Scientist: The target is a WXG100 family type VII secretion target from Chloroflexota: MAYDEPAMRRLIHLPEAVQAYRRGLEEETPQRLGMEVRRALLEELPTLWTGEAAQGYLEEAQRRLEIFQRWLVEGQHLSRAIAAGEERIAQVVAEVEQMLRSLPDPTL

The starting minibinder is: NMTEEEARQLFIVLFAIDFFLGDGDGSPENPIEGAEAAIEHLEEEGDPDDKLVKLALKTFKNFLELLKALEEQ

In silico complex, binder last:
Amino acid sequence: MAYDEPAMRRLIHLPEAVQAYRRGLEEETPQRLGMEVRRALLEELPTLWTGEAAQGYLEEAQRRLEIFQRWLVEGQHLSRAIAAGEERIAQVVAEVEQMLRSLPDPTL
Amino acid sequence: NMTEEEARQLFIVLFAIDFFLGDGDGSPENPIEGAEAAIEHLEEEGDPDDKLVKLALKTFKNFLELLKALEEQ
């Protein structure tokens, strides 16, 4: 099997992307965003904008914010699982190579 | 006490989240493209000194990098 330089380069960068995401989580950036947006929607914006249309918008915005936050939590779970298996880097690489064989060439 | 300018920045952040999620039931069809659109919106319209805009940009940029790394696997 010929060496796939793009795939190997991506494997080299995975730990860096994971570390960056985890640093953001350790600084609680997504949680702070969620808390600040929720506070603004529930406590501040209603003092400026009221009525049936405003209430409908605020309710929908909260629902969409909650969905967005769940996506960020899934990213957190994935990054933690990878970090927990650090001593299995070779195993992770082998699993990734197997997945890449099942996908179209991403050129790319 | 939120000012009108602060409210504008809040809406810019909310629109970025909408760009990410898209029109569906809350499952973005293409999360990478959605995150890229959200970042573009925040950079084009948002005040770079606003607290919410800064938090949103950092959140989306970190998430985009993770998504790109994972998809290339």

Where do they meet?

Colleague: Mainly along the binder's first and third helices, which cover hydrophobic target residues such as Leu33, Leu45, Phe68 and Trp71, near charged Glu36 and Arg64. All structures and binding changes here come from a model's assessment of each interface, not from measurement. Each trial is compared with the best design so far, the parent.

Scientist: What about Asn1 to Ser, at the binder's tip, with Thr59 to Gln in its third helix?

Colleague: A predicted gain, and the pair becomes the parent. Gln59 keeps threonine's contacts with the target's Pro30, Leu33 and Leu72, and its longer amide side chain hydrogen-bonds to the backbone of target Glu28 and Thr29. Ser1 only grazes target Thr47. Gln59 looks the likelier cause, but the swaps come together.

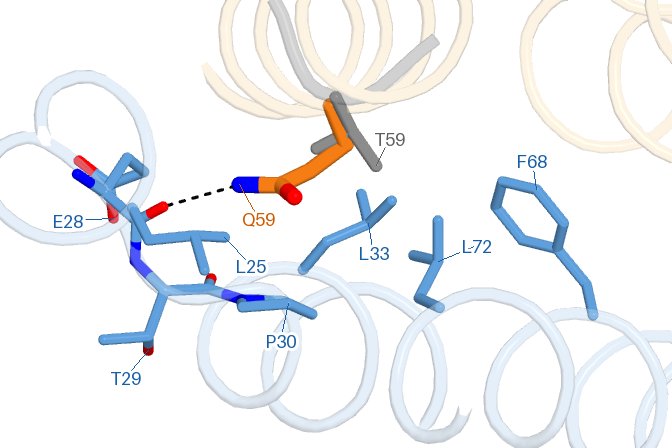
Thr59 to Gln near target Glu28, Thr29 and Leu33, with the old side chain gray, the new one orange and the target blue. These views use one predicted model apiece and draw its polar contacts as dashes; the text follows the consensus of the predictions, so the two can differ.

Scientist: Glu4 to Leu in the first helix, with Gly26 to Val in the following loop?

Colleague: That ranks far worse. Position 4 loses a faint contact with target Leu48, and Gly26's backbone hydrogen bond to target Trp71 disappears, along with nearby loop contacts. The loop may need glycine's flexibility, though either swap could be responsible.

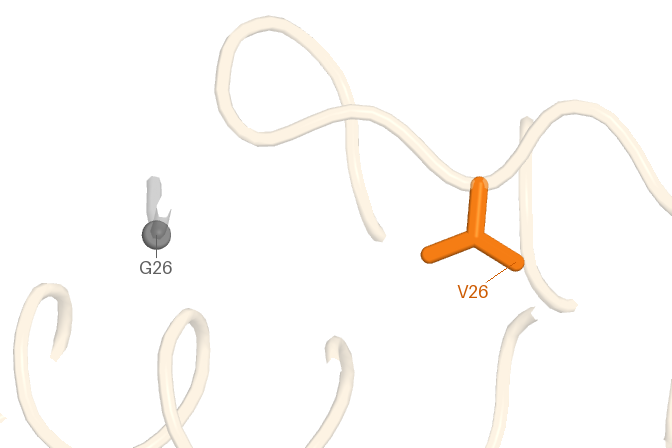
Gly26 to Val, with the old binder laid onto the new pose and no target residue close enough to draw.

Scientist: Phe60 to Leu, in the third helix?

Colleague: A large predicted loss. Phe60 rests against the target's Phe68, and with leucine the model cannot place the binder confidently. A smaller, nonaromatic side chain probably fills that space poorly.

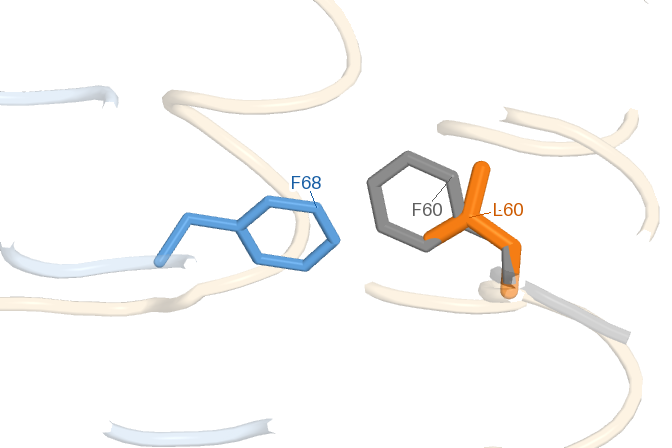
Phe60 to Leu by target Phe68, overlaid on the parent's pose.

Scientist: And Leu66 to Thr, farther along?

Colleague: Much less likely to bind, by the model. Leu66 lies against target Tyr21 and Gly75, while the variant has no reliable pose. Shorter, more polar threonine may leave that surface uncovered.

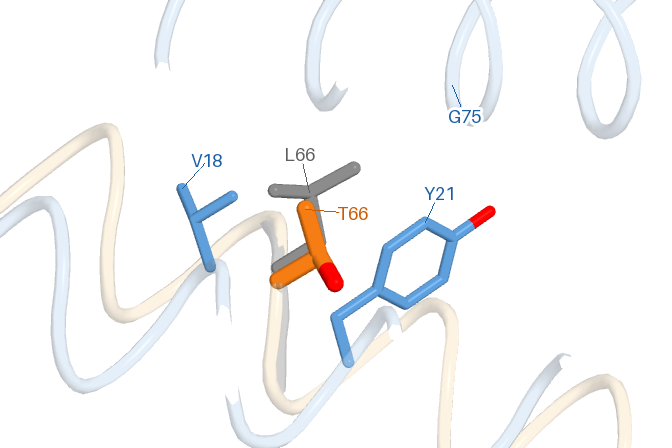
Leu66 to Thr near target Tyr21 and Gly75, overlaid on the parent's pose.

Scientist: Pro28 to Leu in the binder's loop, together with Leu55 to Tyr in its third helix?

Colleague: The pair ranks far worse. In the parent, Pro28 touches target Trp71, and Leu55 nestles among target Glu28, Arg32, Leu33 and Glu36. The variant's placement is uncertain. A loosened loop or an oversized ring could explain it.

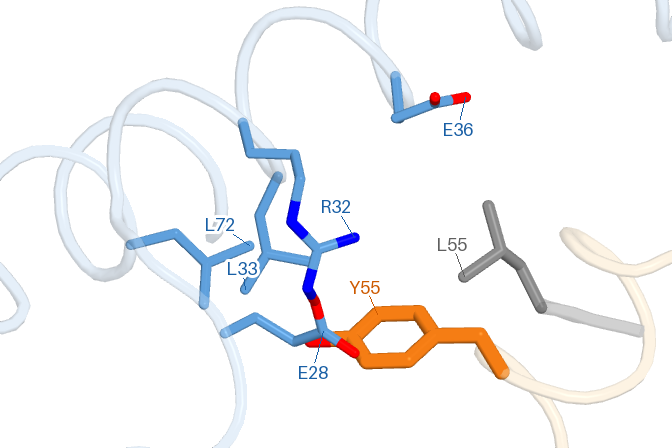
Leu55 to Tyr among target Glu28, Arg32, Leu33 and Glu36.

Scientist: What does Gln59 to Met do?

Colleague: It gives a predicted loss. Methionine still touches target Pro30 and Leu33, and trades Leu72 for Phe68, but the hydrogen bonds to the target's backbone vanish. Since the side chains are similar in length, this suggests the amide matters.

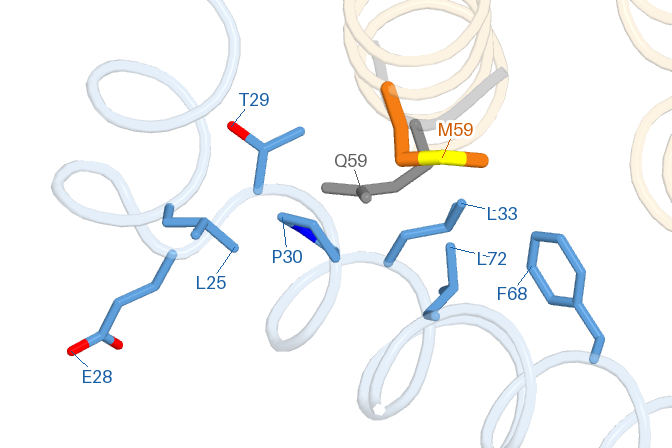
Gln59 to Met near target Glu28, Thr29, Pro30 and Phe68.

Scientist: Leu52 to Met, early in that helix?

Colleague: It ranks far below the parent. Leu52 fits against target Glu36 and Val37, whereas methionine finds no lasting contact, and the binder's loop loses bonds to target Arg63 and Arg64. Leucine's branched shape may matter as much as its hydrophobicity.

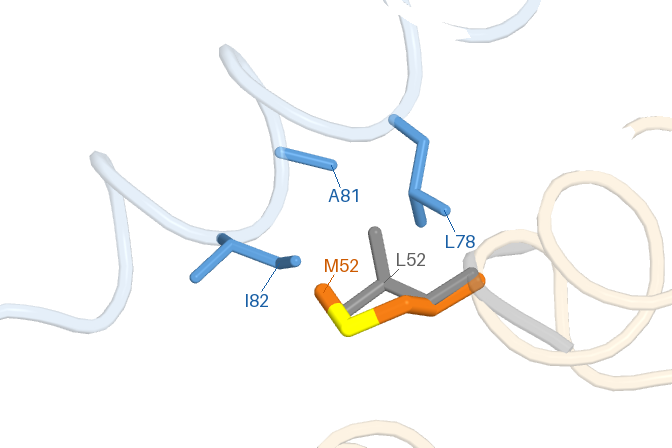
Leu52 to Met near target Leu78, Ala81 and Ile82, with the old binder laid onto the new pose.

Scientist: Asp18 to Glu in the first helix, plus Lys51 to Pro in the third?

Colleague: A large predicted loss, with no trustworthy pose. The parent has salt bridges from Asp18 to target Arg64 and from Lys51 to target Glu36. Glutamate keeps its charge, while proline removes one and may distort the helix, but their effects cannot be separated.

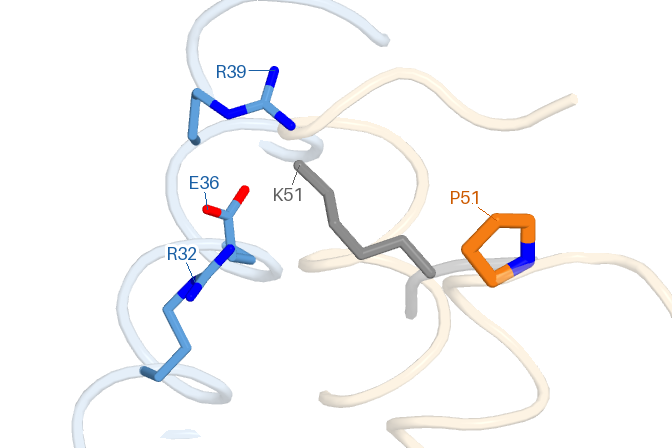
Lys51 to Pro near target Arg32, Glu36 and Arg39, overlaid on the parent's pose.

Scientist: Ile17 to Trp in the first helix, with Leu66 to Asp?

Colleague: By the model, binding is far less likely. Ile17 sits against target Phe68 and Leu66 against target Tyr21, but the variant has no settled placement. Tryptophan could crowd the first spot, and aspartate could bury a charge at the second.

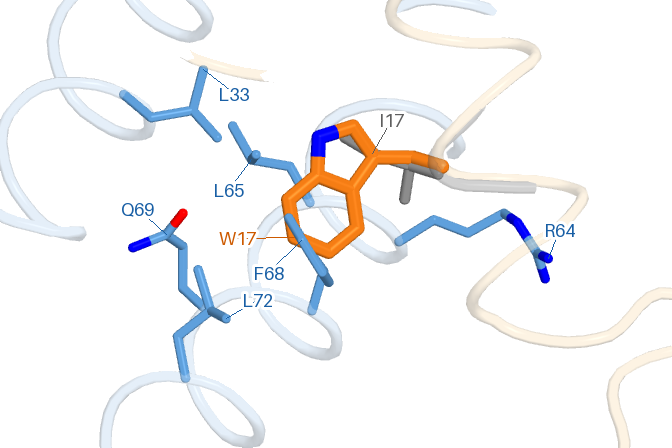
Ile17 to Trp near target Arg64, Leu65 and Phe68, overlaid on the parent's pose.

Scientist: Phe11 to Lys in the first helix, and Asn62 to Ala in the third?

Colleague: Together they rank far worse. Phe11 fits against target Leu45, Trp49 and Tyr57, whereas lysine only brushes Tyr57. Ala62 still touches target Tyr21 but loses asparagine's hydrogen bond to the target's Gly24 backbone. Either change could hurt.

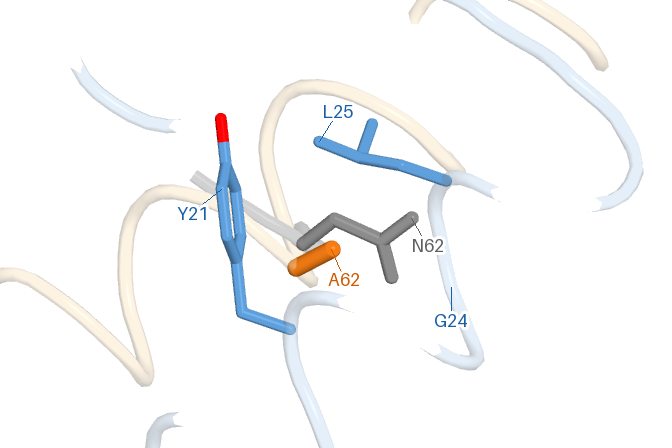
Asn62 to Ala beside target Tyr21, Gly24 and Leu25.

Scientist: How does Leu55 to Arg fare?

Colleague: It brings a large predicted loss, and the pose becomes uncertain. Despite the target's nearby glutamates, arginine may be repelled by its Arg32 or fit poorly against its Leu33. As with tyrosine, a larger side chain replaces compact leucine.

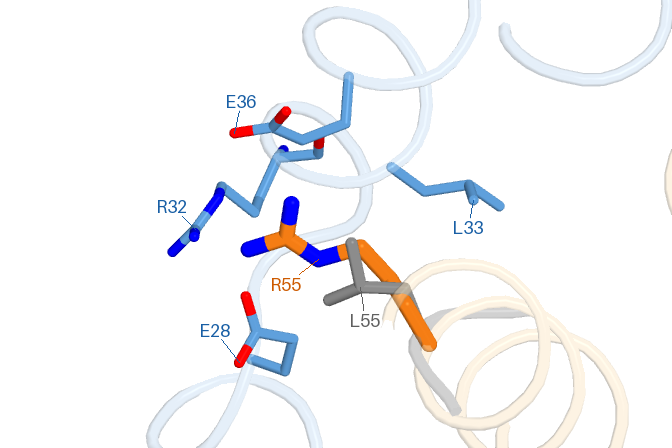
Leu55 to Arg among target Glu28, Arg32, Leu33 and Glu36, overlaid on the parent's pose.

Scientist: Leu14 to Asp, in the first helix?

Colleague: That ranks better and becomes the parent. Leucine touches target Leu41, Tyr57 and Ala61. Aspartate gives up Leu41 but hydrogen-bonds to Tyr57 and forms a salt bridge with target Arg64, which binder Asp18 relinquishes. Binder Leu10 now reaches Leu41, and Ile17 gains target Arg64 and Leu65. The charge seems welcome because polar partners are within reach.

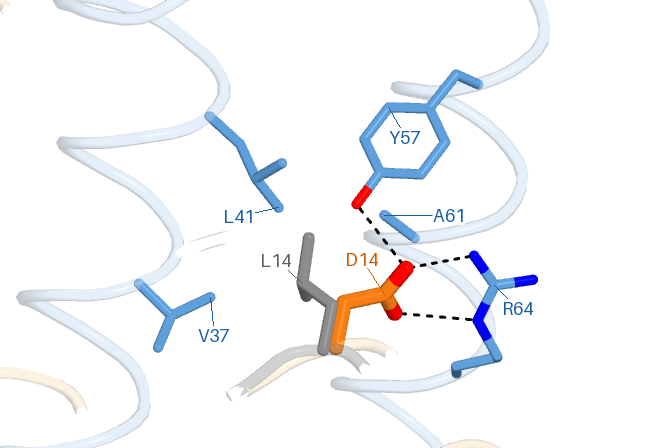
Leu14 to Asp near target Leu41, Tyr57, Ala61 and Arg64.

Scientist: And Leu66 to Glu?

Colleague: It ranks far worse. Leucine's contacts with target Tyr21 and Gly75 go, the binder shifts, and even its Asp14 stops resting on target Tyr57. Together with threonine and aspartate, this suggests position 66 needs a hydrophobic side chain.

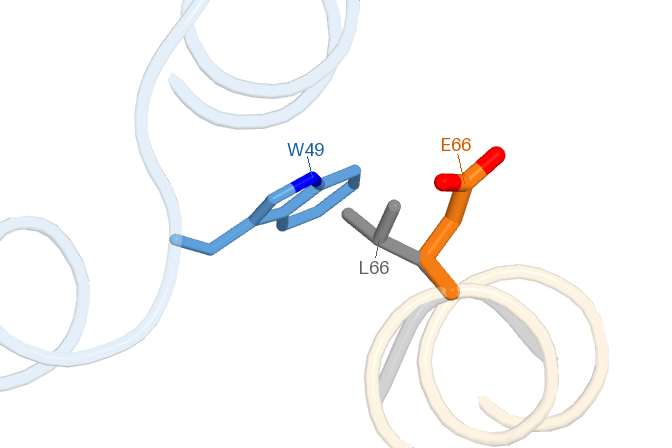
Leu66 to Glu near target Trp49, with the old binder laid onto the new pose.

Scientist: Phe11 to Tyr?

Colleague: A large predicted loss. The ring still meets target Trp49 and Tyr57 but loses Leu45. The added hydroxyl, like lysine's charge, may be too polar for this patch.

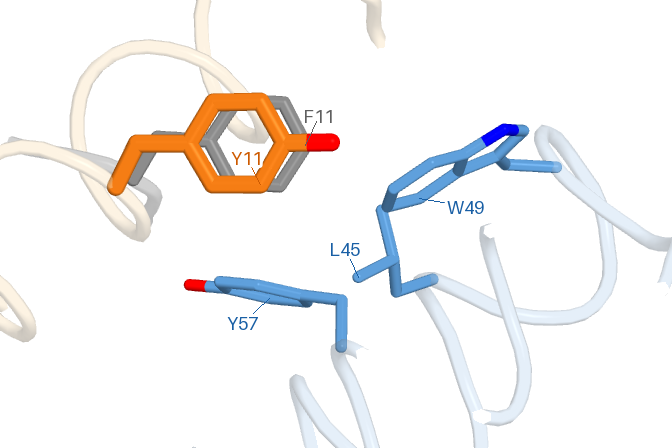
Phe11 to Tyr beside target Leu45, Trp49 and Tyr57.

Scientist: Lys51 to Gln?

Colleague: The model finds it far less likely to bind. The salt bridge to target Glu36 disappears, glutamine holds no consistent contact, and the pose moves. That bridge apparently outweighs lysine's closeness to the target's positive Arg32 and Arg39.

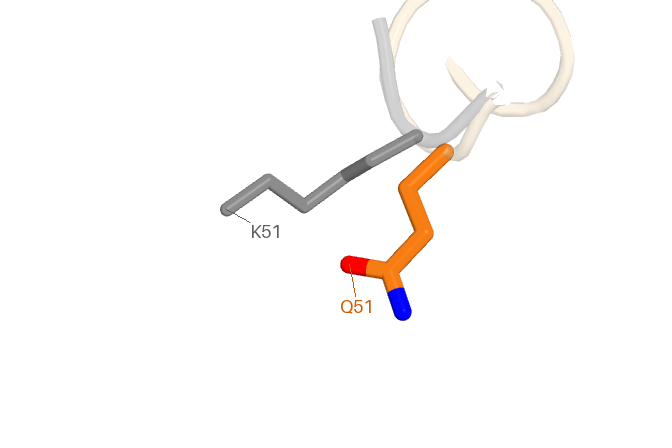
Lys51 to Gln, with the old binder laid onto the new pose and no target residue close enough to draw.

Scientist: Ala69 to Ser, late in the third helix?

Colleague: It ranks far worse, leaving no dependable pose. Ala69 only skims target Ala17, so the contacts don't explain a drop that large.

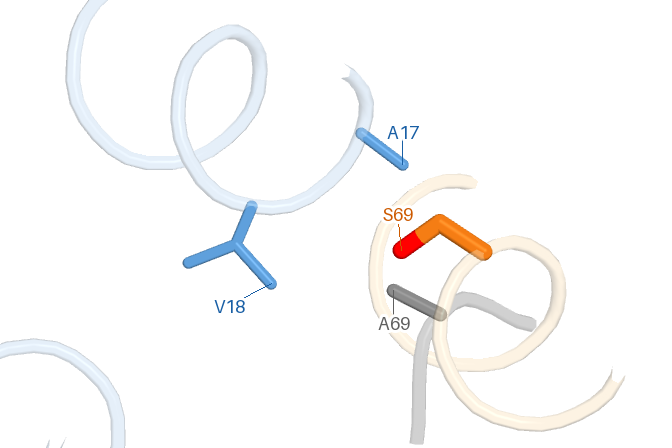
Ala69 to Ser near target Ala17 and Val18, overlaid on the parent's pose.

Scientist: Which design comes out best?

Colleague: The one carrying Asn1 to Ser, Leu14 to Asp and Thr59 to Gln. It ranks far better than the start, with a confidently predicted interface: SMTEEEARQLFIVDFAIDFFLGDGDGSPENPIEGAEAAIEHLEEEGDPDDKLVKLALKQFKNFLELLKALEEQ

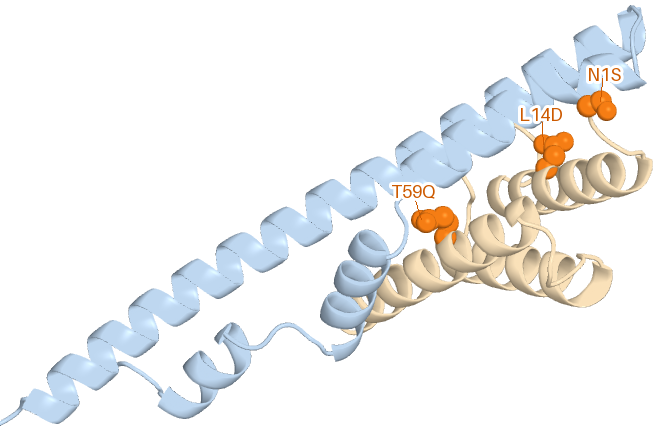
The final complex, with the target pale blue, the binder pale orange and the changed side chains as orange spheres.

Scientist: So what does this target want?

Colleague: The predictions favor closely fitted hydrophobic side chains: Phe11 against the target's Leu45, Trp49 and Tyr57, Phe60 against its Phe68, and leucines at 52, 55 and 66 against its Val37, Leu33 and Tyr21 respectively. They favor polar groups with specific partners: Asp14 for the target's Tyr57 and Arg64, Lys51 for its Glu36, and Gln59 for its loop backbone.

They argue against adding polarity at binder positions 11, 55, 66 or 69, removing the charge at 51, or assuming similar hydrophobic residues are interchangeable at 52 and 60. Keeping the binder's Gly26 and Pro28 also looks prudent, though that evidence comes only from paired swaps.